Sequential edits to a 65-residue minibinder against a DUF5615 family PIN-like protein

The target is a DUF5615 family PIN-like protein from Gammaproteobacteria, and its binding site poses a mixed chemical problem. One long target helix presents apolar and aromatic residues (Ile86, Tyr90, Leu92, Tyr98) interleaved with charged ones (Arg88, Glu96, Arg97). Beside it lies a loop rich in proline and other apolar residues (Leu79 to Pro83), and a strand and its adjoining loop contribute Gln111 and Lys112. A binder must cover greasy surface while also answering several positive charges.

Target sequence: MTGLRLLADENIAAPLVHVLRRANIDVIYVAEIASGITDDEVLEKARREGRLLLTEDKDFGELVFRMKRDLPGVIMLRLPIAPVEIYRSYVLSVLERYADKFSGCYTVIEQKRVRFRPLPTAGNGEL

Starting binder sequence: QIVSFSILKKVYKILKKLGIKIKTKEDLKKALKEAKKRLEEGGDDEDEIDWEEVEKIFLRELELQ

In silico complex, binder last:
């Protein structure tokens, strides 16, 4: 059990959310929430609840990074099309292996590597 | 050593091509040994693949079925 708490945006595949929950990862899945929730509402929910944002949407993930939102962290999936079994098993393995490294980072999970990039201004000493 | 997604996909494709019914951990070990052999023959980037982690990932998929 990794202690990760995630907010998965609407574009995350349901089979991935399912396997993460079976692995006892606490995931709120936007697709299960009432339709019409905006990107801003998703970001605010992640911030308010202290959840890492899980997303496949490059533009959305980059928006978060450029706007310097005060989020606990972002996990961006940039993987090519693959059989769903491999996709979900791989993502789960990465989340479990690096569970302690996501906080404070904009993380990109790519085909050949996982990149950790500190969020600018996250936890900016004023607290 | 992290197992890359690209390597995991290649191994998966070989396993599917073998057509072997994988019902047990022993079946998986045998299939992965053959997949390793085929990757070595293909000249792919084989730098320090953590085959123990590959096995763990595929065991988890077997369990989820």
């Amino acid at each position: 059990m990794t202690g990760l708490r995630l907010l998965a945006d609407e574009n995350i595949a349901a089979p991935l959310v399912h396997v993460l929950r079976r692995a006892n990862i606490d995931v709120i899945y936007v697709a299960e929430i009432a339709s019409g929730i905006t990107d801003d509402e998703v970001l605010e929910k992640a911030r308010r609840e202290g959840r890492l944002l899980l997303t496949e949407d490059k533009d959305f993930g980059e928006l978060v990074f450029r706007m310097k939102r005060d989020l606990p962290g972002v996990i961006m999936l940039r993987l090519p099309i693959a059989p769903v079994e491999i996709y979900r098993s791989y993502v789960l393995s990465v989340l479990e292996r690096y569970a302690d490294k996501f906080s404070g980072c904009y993380t990109v999970i790519e085909q050949k590597r996982v990149r950790f990039r500190p969020l600018p201004t996250a936890g900016n000493g004023e607290l | 050593q992290i197992v890359s997604f690209s390597i995991l996909k290649k191994v998966y494709k070989i396993l599917k091509k073998l057509g072997i019914k994988i019902k047990t951990k022993e079946d998986l070990k045998k299939a992965l040994k053959e997949a390793k052999k085929r990757l070595e023959e293909g000249g792919d980037d084989e730098d320090e693949i953590d085959w123990e982690e590959v096995e763990k990932i595929f065991l988890r998929e077997l369990e989820l079925q």

The starting binder meets this site with two helices and a short leading segment. Binder Phe5, at the start of the first helix, sits among target Leu79, Pro80, Ala82, Ile86, Tyr87, Tyr90 and Gln111. Binder Ile2 lies against target Tyr98. On the third helix, binder Glu53, Arg60 and Glu61 form salt bridges with target Arg97, Glu96 and Arg88, while Ile57 and Leu64 supply apolar contacts. All of the structures and effects described here are computed, judged from predicted models of the binding interface, and none is a laboratory measurement.

1. The first candidate places aspartate in place of Glu53, on the third helix of the binder, and is expected to enhance affinity greatly. The salt bridge to target Arg97 exists before and after, so the charge pairing is preserved with a shorter side chain. Elsewhere, binder Ile2 gains contact with target Ser93 and a backbone hydrogen bond to target Tyr98, while the backbone of Phe5 gains one to target Tyr90. The shorter acid may suit this position better, though the contacts do not prove it. Asp53 enters the parent sequence.

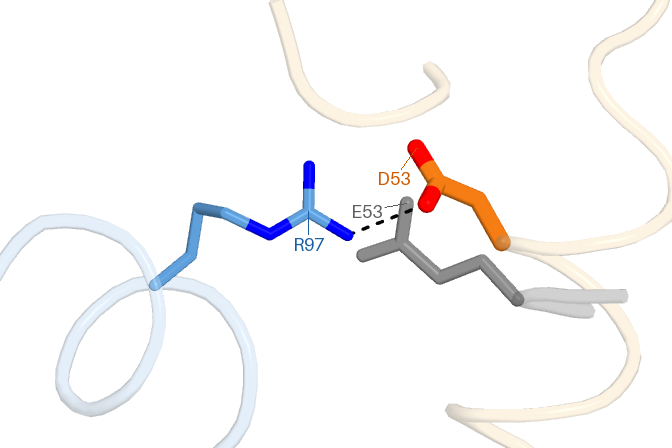
Aspartate in place of Glu53, with the old side chain in gray, the new one in orange and target Arg97 in blue. The close-ups each come from a single predicted structure, whose polar contacts are dashed; the text goes by what most predictions agree on, which may be fewer bonds.

2. Two edits are combined next: valine in place of Ile2, in the leading loop, and tyrosine in place of Phe58, on the third helix. Together they are expected to reduce affinity greatly. Val2 keeps its backbone hydrogen bond to target Tyr98 and reaches Tyr90, but loses Ser93. Residue 58 has only marginal contact with target Ile86 in either form. Valine's smaller apolar surface may contribute, but the pair was not separated, so neither edit can be blamed alone. The parent sequence stays unchanged.

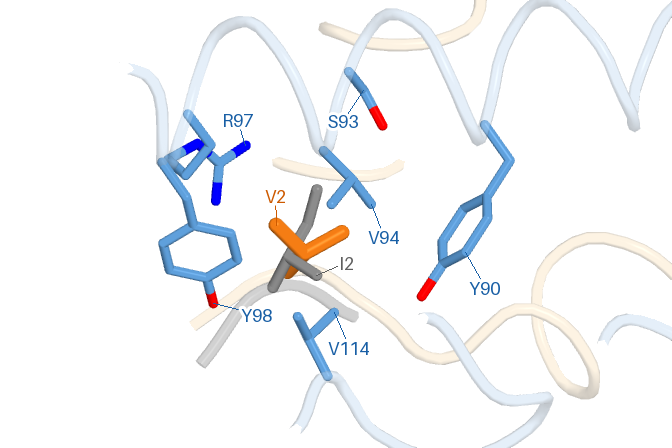
Valine in place of Ile2, shown with target Tyr90, Ser93, Val94, Arg97, Tyr98 and Val114.

3. With tyrosine in place of Lys13, on the first helix, affinity is expected to stay about the same. The lysine has no lasting contact with the target, whereas the tyrosine rests against target Pro83. An aromatic ring beside a proline is a plausible pairing, yet this added contact brings no predicted gain. The edit is not carried forward.

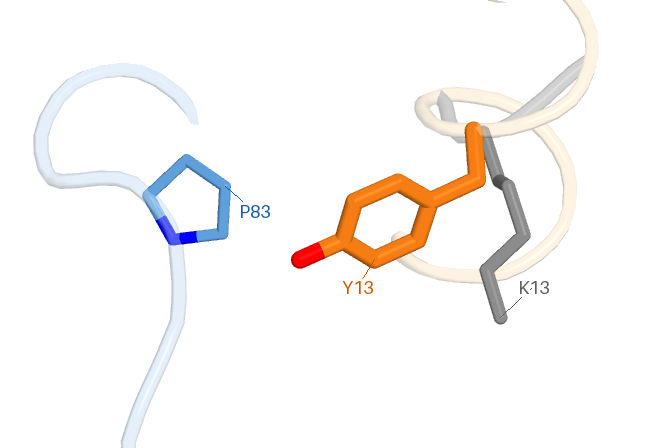
Tyrosine in place of Lys13, shown with target Pro83.

4. Serine in place of Gln1, at the very start of the binder, is expected to leave affinity essentially unchanged. The glutamine only grazes target Arg97, Tyr98 and Val114, and the serine grazes Arg97 and Tyr98. Both side chains are polar and neither is firmly engaged, which probably explains the tolerance. Gln1 remains in the parent sequence.

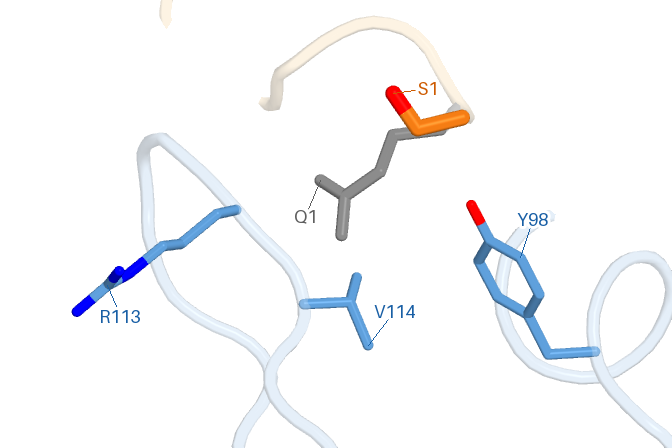
Serine in place of Gln1, shown with target Tyr98, Arg113 and Val114.

5. Methionine in place of Val3, in the leading loop, is expected to reduce affinity greatly. The backbone hydrogen bond from residue 3 to target Tyr90 survives, so its loss cannot be the cause. Binder Ile2 does lose contact with target Ser93, and Ile57 loses Tyr90, but Gln1 gains a backbone hydrogen bond to Arg97 and Glu61 gains a hydrogen bond to Ser89. The longer, unbranched side chain may fit poorly here, although these mixed contacts do not account for so large an effect. Val3 is retained.

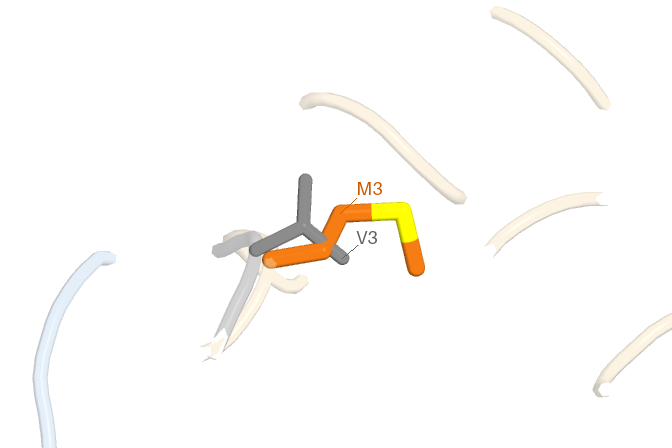
Methionine in place of Val3, where no target residue is close enough to be drawn.

6. This candidate joins alanine in place of Ile7 with leucine in place of Lys9, both on the first helix, and the pair is expected to enhance affinity. Residue 7 has no lasting target contact in either form. Lys9 lies against target Ala82 and Ile86, while Leu9 has only light contact with those residues and Pro83. Nearby, binder Leu8 gains Ile86. An uncharged side chain may suit this apolar surface better than lysine, but the benefit belongs to the pair, and other contacts are lost on the third helix. Ala7 and Leu9 both enter the parent sequence.

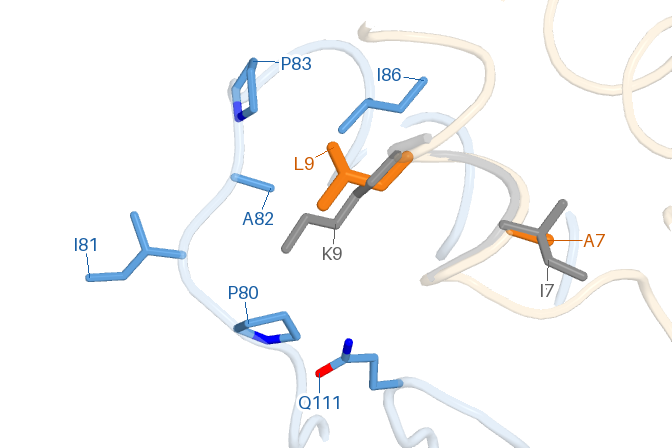
Alanine in place of Ile7 and leucine in place of Lys9, shown with target Pro80, Ile81, Ala82, Pro83, Ile86 and Gln111.

7. No real change in affinity is expected from isoleucine in place of Leu9, the residue just introduced on the first helix. The leucine touches target Ala82, Pro83 and Ile86 lightly; the isoleucine settles more firmly against Ile86. Both are apolar and of the same size, so their near equivalence is unsurprising. The parent sequence keeps Leu9.

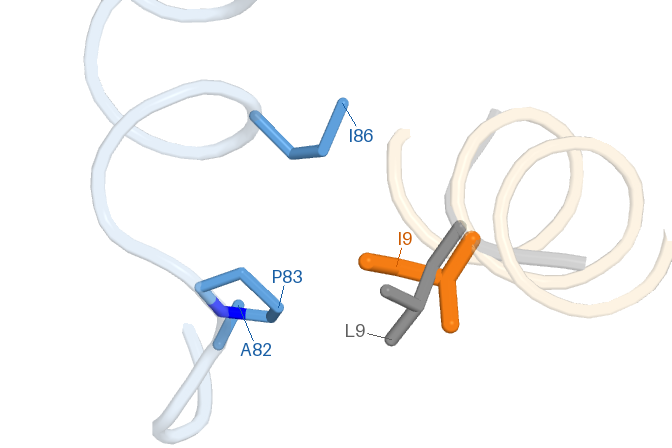
Isoleucine in place of Leu9, shown with target Ala82, Pro83 and Ile86.

8. Leucine in place of Phe5, at the start of the first helix, is expected to reduce affinity. Phe5 spans target Leu79, Pro80, Ala82, Ile86, Tyr87, Tyr90 and Gln111; Leu5 gives up Ala82 and Tyr87. Its paired backbone hydrogen bond with Gln111 persists, but the backbone hydrogen bond to Tyr90 disappears, and binder Ile2, Val3 and Ser6 each lose a backbone hydrogen bond as well. Leucine lacks the broad aromatic ring, which probably leaves this pocket less well covered. Phe5 stays.

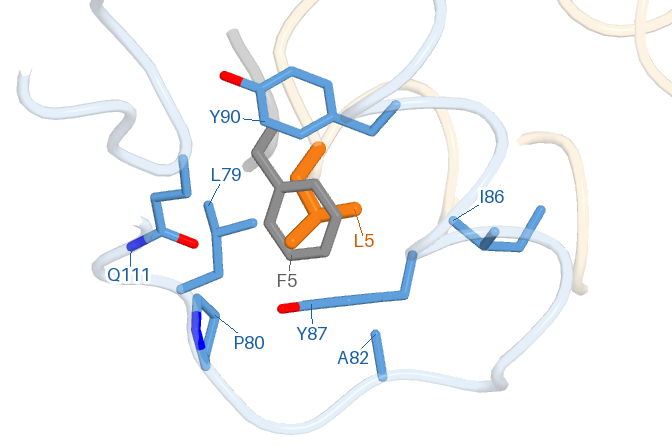
Leucine in place of Phe5, shown with target Leu79, Pro80, Ala82, Ile86, Tyr87, Tyr90 and Gln111.

9. Alanine in place of Glu61, on the third helix, is expected to enhance affinity. This is surprising from the contacts alone: Glu61 forms a salt bridge with target Arg88 and a hydrogen bond to Ser89, whereas Ala61 merely brushes Ser89. Binder Leu64 also loses Val19. Nothing gained in the contacts explains the improvement, so its cause is left open. The result shows that a visible salt bridge is not always predicted to pay for itself. Ala61 joins the parent sequence.

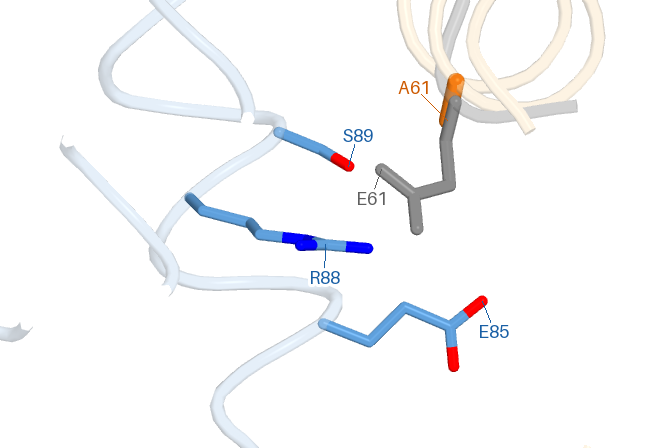
Alanine in place of Glu61, shown with target Glu85, Arg88 and Ser89.

10. Asparagine in place of Gln1 and glutamate in place of Ser6 are tried together, and affinity is expected to remain about the same. Asn1 keeps the same slight contact with target Arg97 and Tyr98. At the start of the first helix, Glu6 preserves the paired backbone hydrogen bond with Gln111 and extends to Lys112. An acid near a lysine is reasonable chemistry, but no salt bridge appears and the pair offers no predicted advantage. Neither edit is kept.

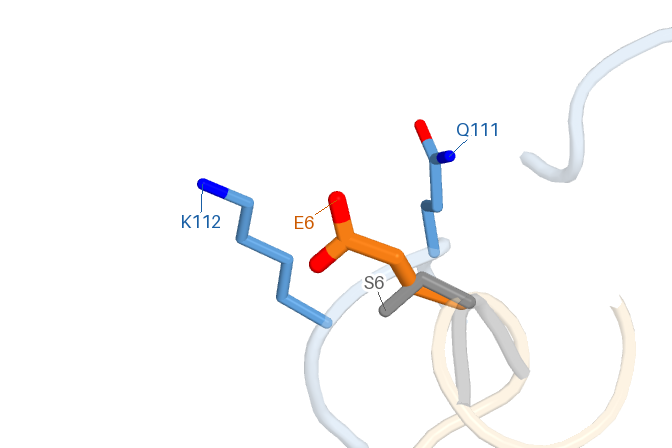
Glutamate in place of Ser6, shown with target Gln111 and Lys112.

11. Isoleucine in place of Val3 and aspartate in place of Ser6 form the next pair, which is expected to have little effect on affinity. Ile3 retains the backbone hydrogen bond to target Tyr90. Asp6 keeps its backbone pairing with Gln111, adds a hydrogen bond to that residue and forms a salt bridge with Lys112. Isoleucine is branched like valine, which may help it fit, but a combined result cannot rule out small opposing effects. The parent sequence is unchanged.

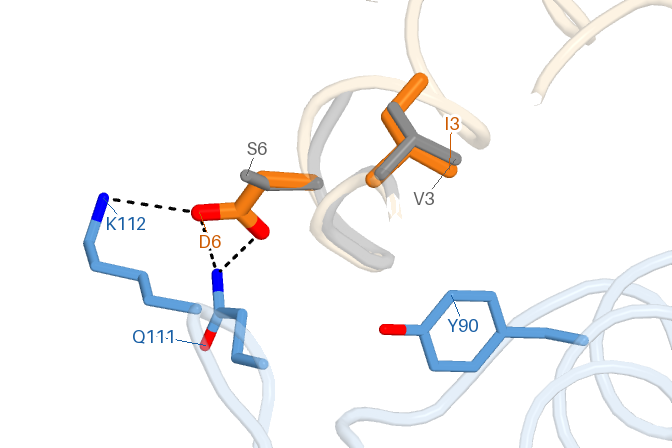
Isoleucine in place of Val3 and aspartate in place of Ser6, shown with target Tyr90, Gln111 and Lys112.

12. Leucine in place of Phe5 returns, now in a parent sequence that carries Ala61, and is again expected to reduce affinity. This time Leu5 loses target Ala82, Ile86 and Tyr87 along with the backbone hydrogen bond to Tyr90. Binder Leu9 picks up Ala82 and Ile86, which evidently does not compensate. The smaller, non-aromatic side chain again seems the likeliest reason, and the agreement between two backgrounds strengthens that reading. Phe5 is retained.

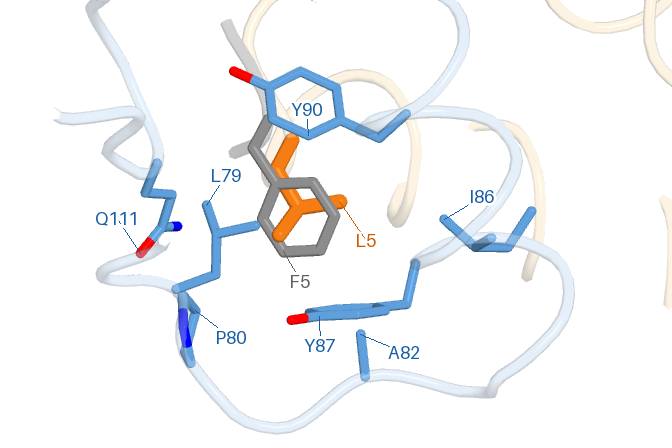
Leucine in place of Phe5 in the later parent sequence, shown with target Leu79, Pro80, Ala82, Ile86, Tyr87, Tyr90 and Gln111.

13. Methionine in place of Leu8, on the first helix, is expected to make no appreciable difference to affinity. Both residues lie against target Ile86 and Tyr90, and binder Ile57 gains contact with Tyr90. Methionine and leucine are both apolar and similar in bulk, so either can plausibly fill this place. Leu8 remains.

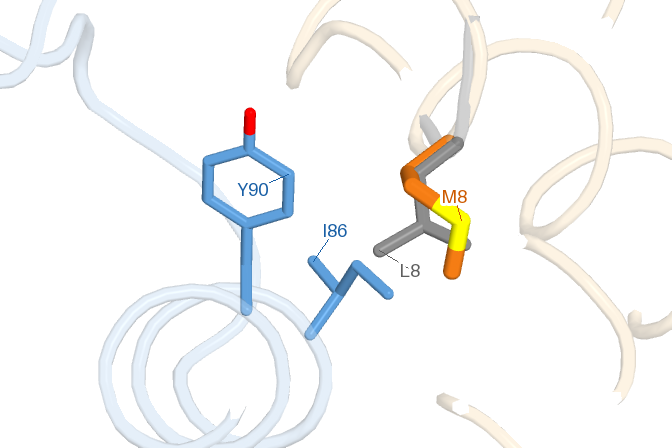
Methionine in place of Leu8, shown with target Ile86 and Tyr90.

14. Histidine in place of Asp53, on the third helix, is expected to reduce affinity. The salt bridge to target Arg97 vanishes, replaced by a hydrogen bond to Ser93. Binder Ile2 also loses Ser93, Arg97 and its backbone hydrogen bond to Tyr98, despite new backbone hydrogen bonds from Gln1 and Gln65. Histidine lacks the negative charge that answers the arginine, a likely reason for the decline. Asp53 stays in the parent sequence.

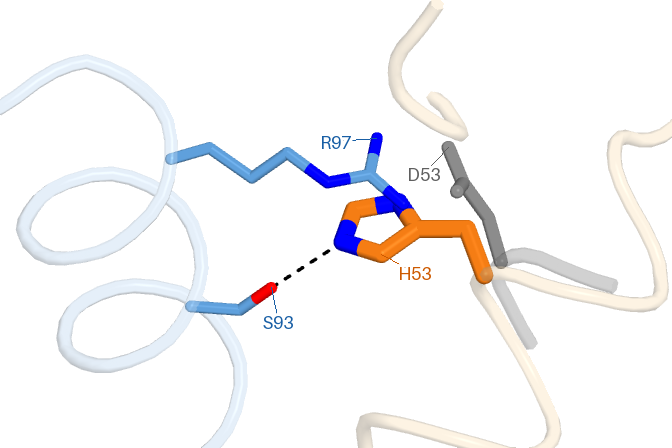
Histidine in place of Asp53, shown with target Ser93 and Arg97.

15. Tested alone, glutamate in place of Ser6 is expected to leave affinity much as it was. As in the earlier pair, Glu6 keeps the backbone pairing with target Gln111 and adds contact with Lys112. The extra reach toward a positive charge probably contributes little, since no salt bridge forms. Ser6 is kept.

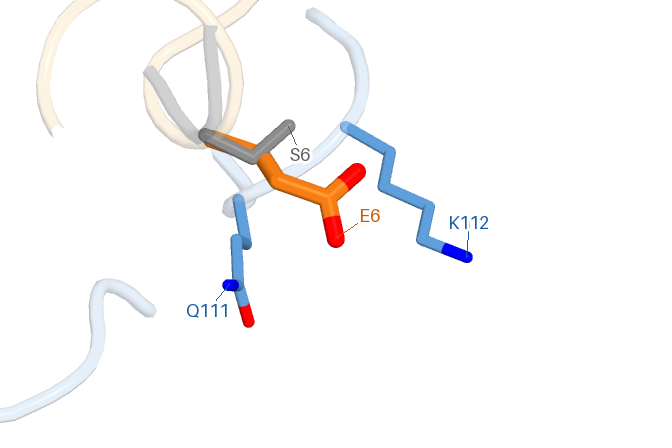
Glutamate in place of Ser6 as a single edit, shown with target Gln111 and Lys112.

16. Asparagine in place of Asp53 is expected to reduce affinity. Asparagine is close to aspartate in size but neutral, and it makes no lasting contact with the target, so the salt bridge to Arg97 is gone. Binder Ile2 loses Ser93, Val94 and its backbone hydrogen bond to Tyr98. Because size barely changes, the missing charge is the most plausible reason. The parent sequence again keeps Asp53.

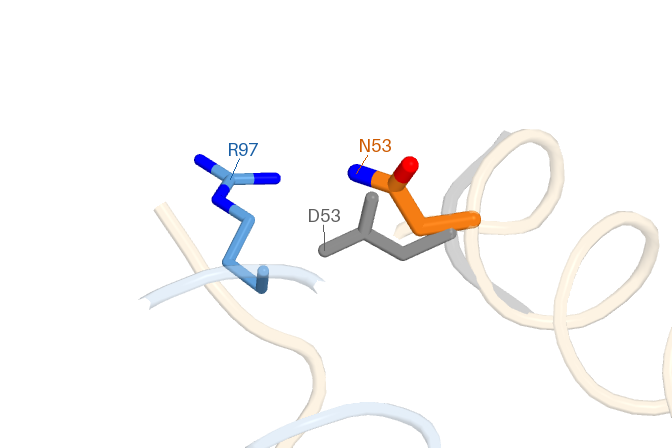
Asparagine in place of Asp53, shown with target Arg97.

17. The last candidate combines methionine in place of Phe5 with asparagine in place of Asp53, and is expected to reduce affinity. Met5 loses target Ile86, Tyr87 and the backbone hydrogen bond to Tyr90; Asn53 again has no lasting contact. Since asparagine alone is already predicted to be harmful in this same parent sequence, the loss of charge likely contributes, while the separate effect of methionine remains unresolved. Neither edit is adopted.

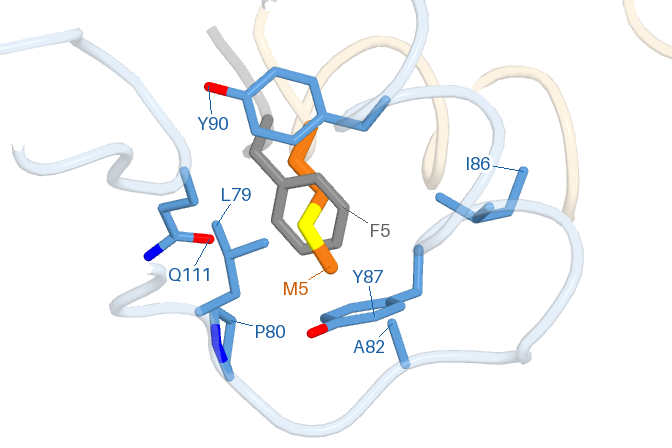
Methionine in place of Phe5, shown with target Leu79, Pro80, Ala82, Ile86, Tyr87, Tyr90 and Gln111.

The best design overall is therefore the parent sequence that emerged from the ninth candidate, carrying Asp53, Ala7, Leu9 and Ala61. It is expected to bind with much greater affinity than the starting binder, though whether it binds at all remains untested.

Final binder sequence: QIVSFSALLKVYKILKKLGIKIKTKEDLKKALKEAKKRLEEGGDDEDEIDWEDVEKIFLRALELQ

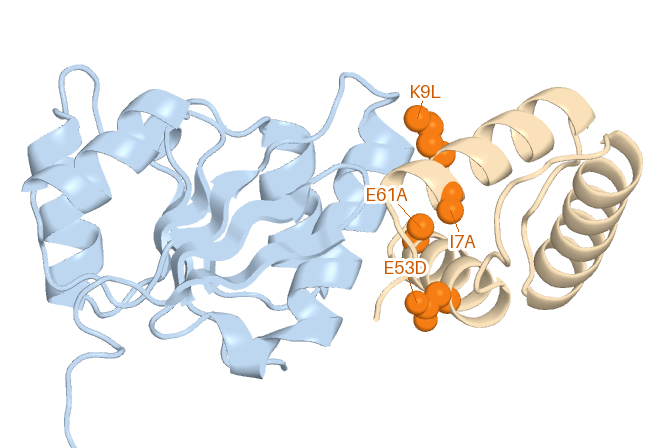
The whole final complex, with the target in pale blue, the binder in pale orange and the side chains that differ from the start as orange spheres.

For this target, the predictions favor a binder anchored at two main points. At binder position 5, they favor phenylalanine, whose aromatic ring covers the apolar surface between the proline-rich loop and target Tyr90; leucine is predicted to be worse in both backgrounds tried, and methionine was tested only alongside a harmful edit. At position 53, they favor a short, negatively charged side chain facing target Arg97. Aspartate is preferred to glutamate, and both neutral asparagine and histidine are predicted to weaken the interface.

Around these anchors, the predictions favor keeping isoleucine at position 2 and valine at position 3. The evidence against valine at position 2 is confounded by the accompanying change at Phe58. Methionine at position 3 is best avoided, while isoleucine there appears tolerable, at least together with Asp6. Position 8 accepts leucine or methionine against target Ile86 and Tyr90. Position 9 accepts leucine or isoleucine, and replacing its lysine helped only in company with Ala7, so the credit is shared.

Positions 1, 6 and 13 look permissive: the edits there add or trade contacts without a predicted benefit. Position 61 favors alanine over glutamate, for reasons the contacts do not reveal. The broader lesson is to match the charge of target Arg97, cover the apolar surface with well-fitting side chains, and not assume that every added contact or salt bridge will improve affinity.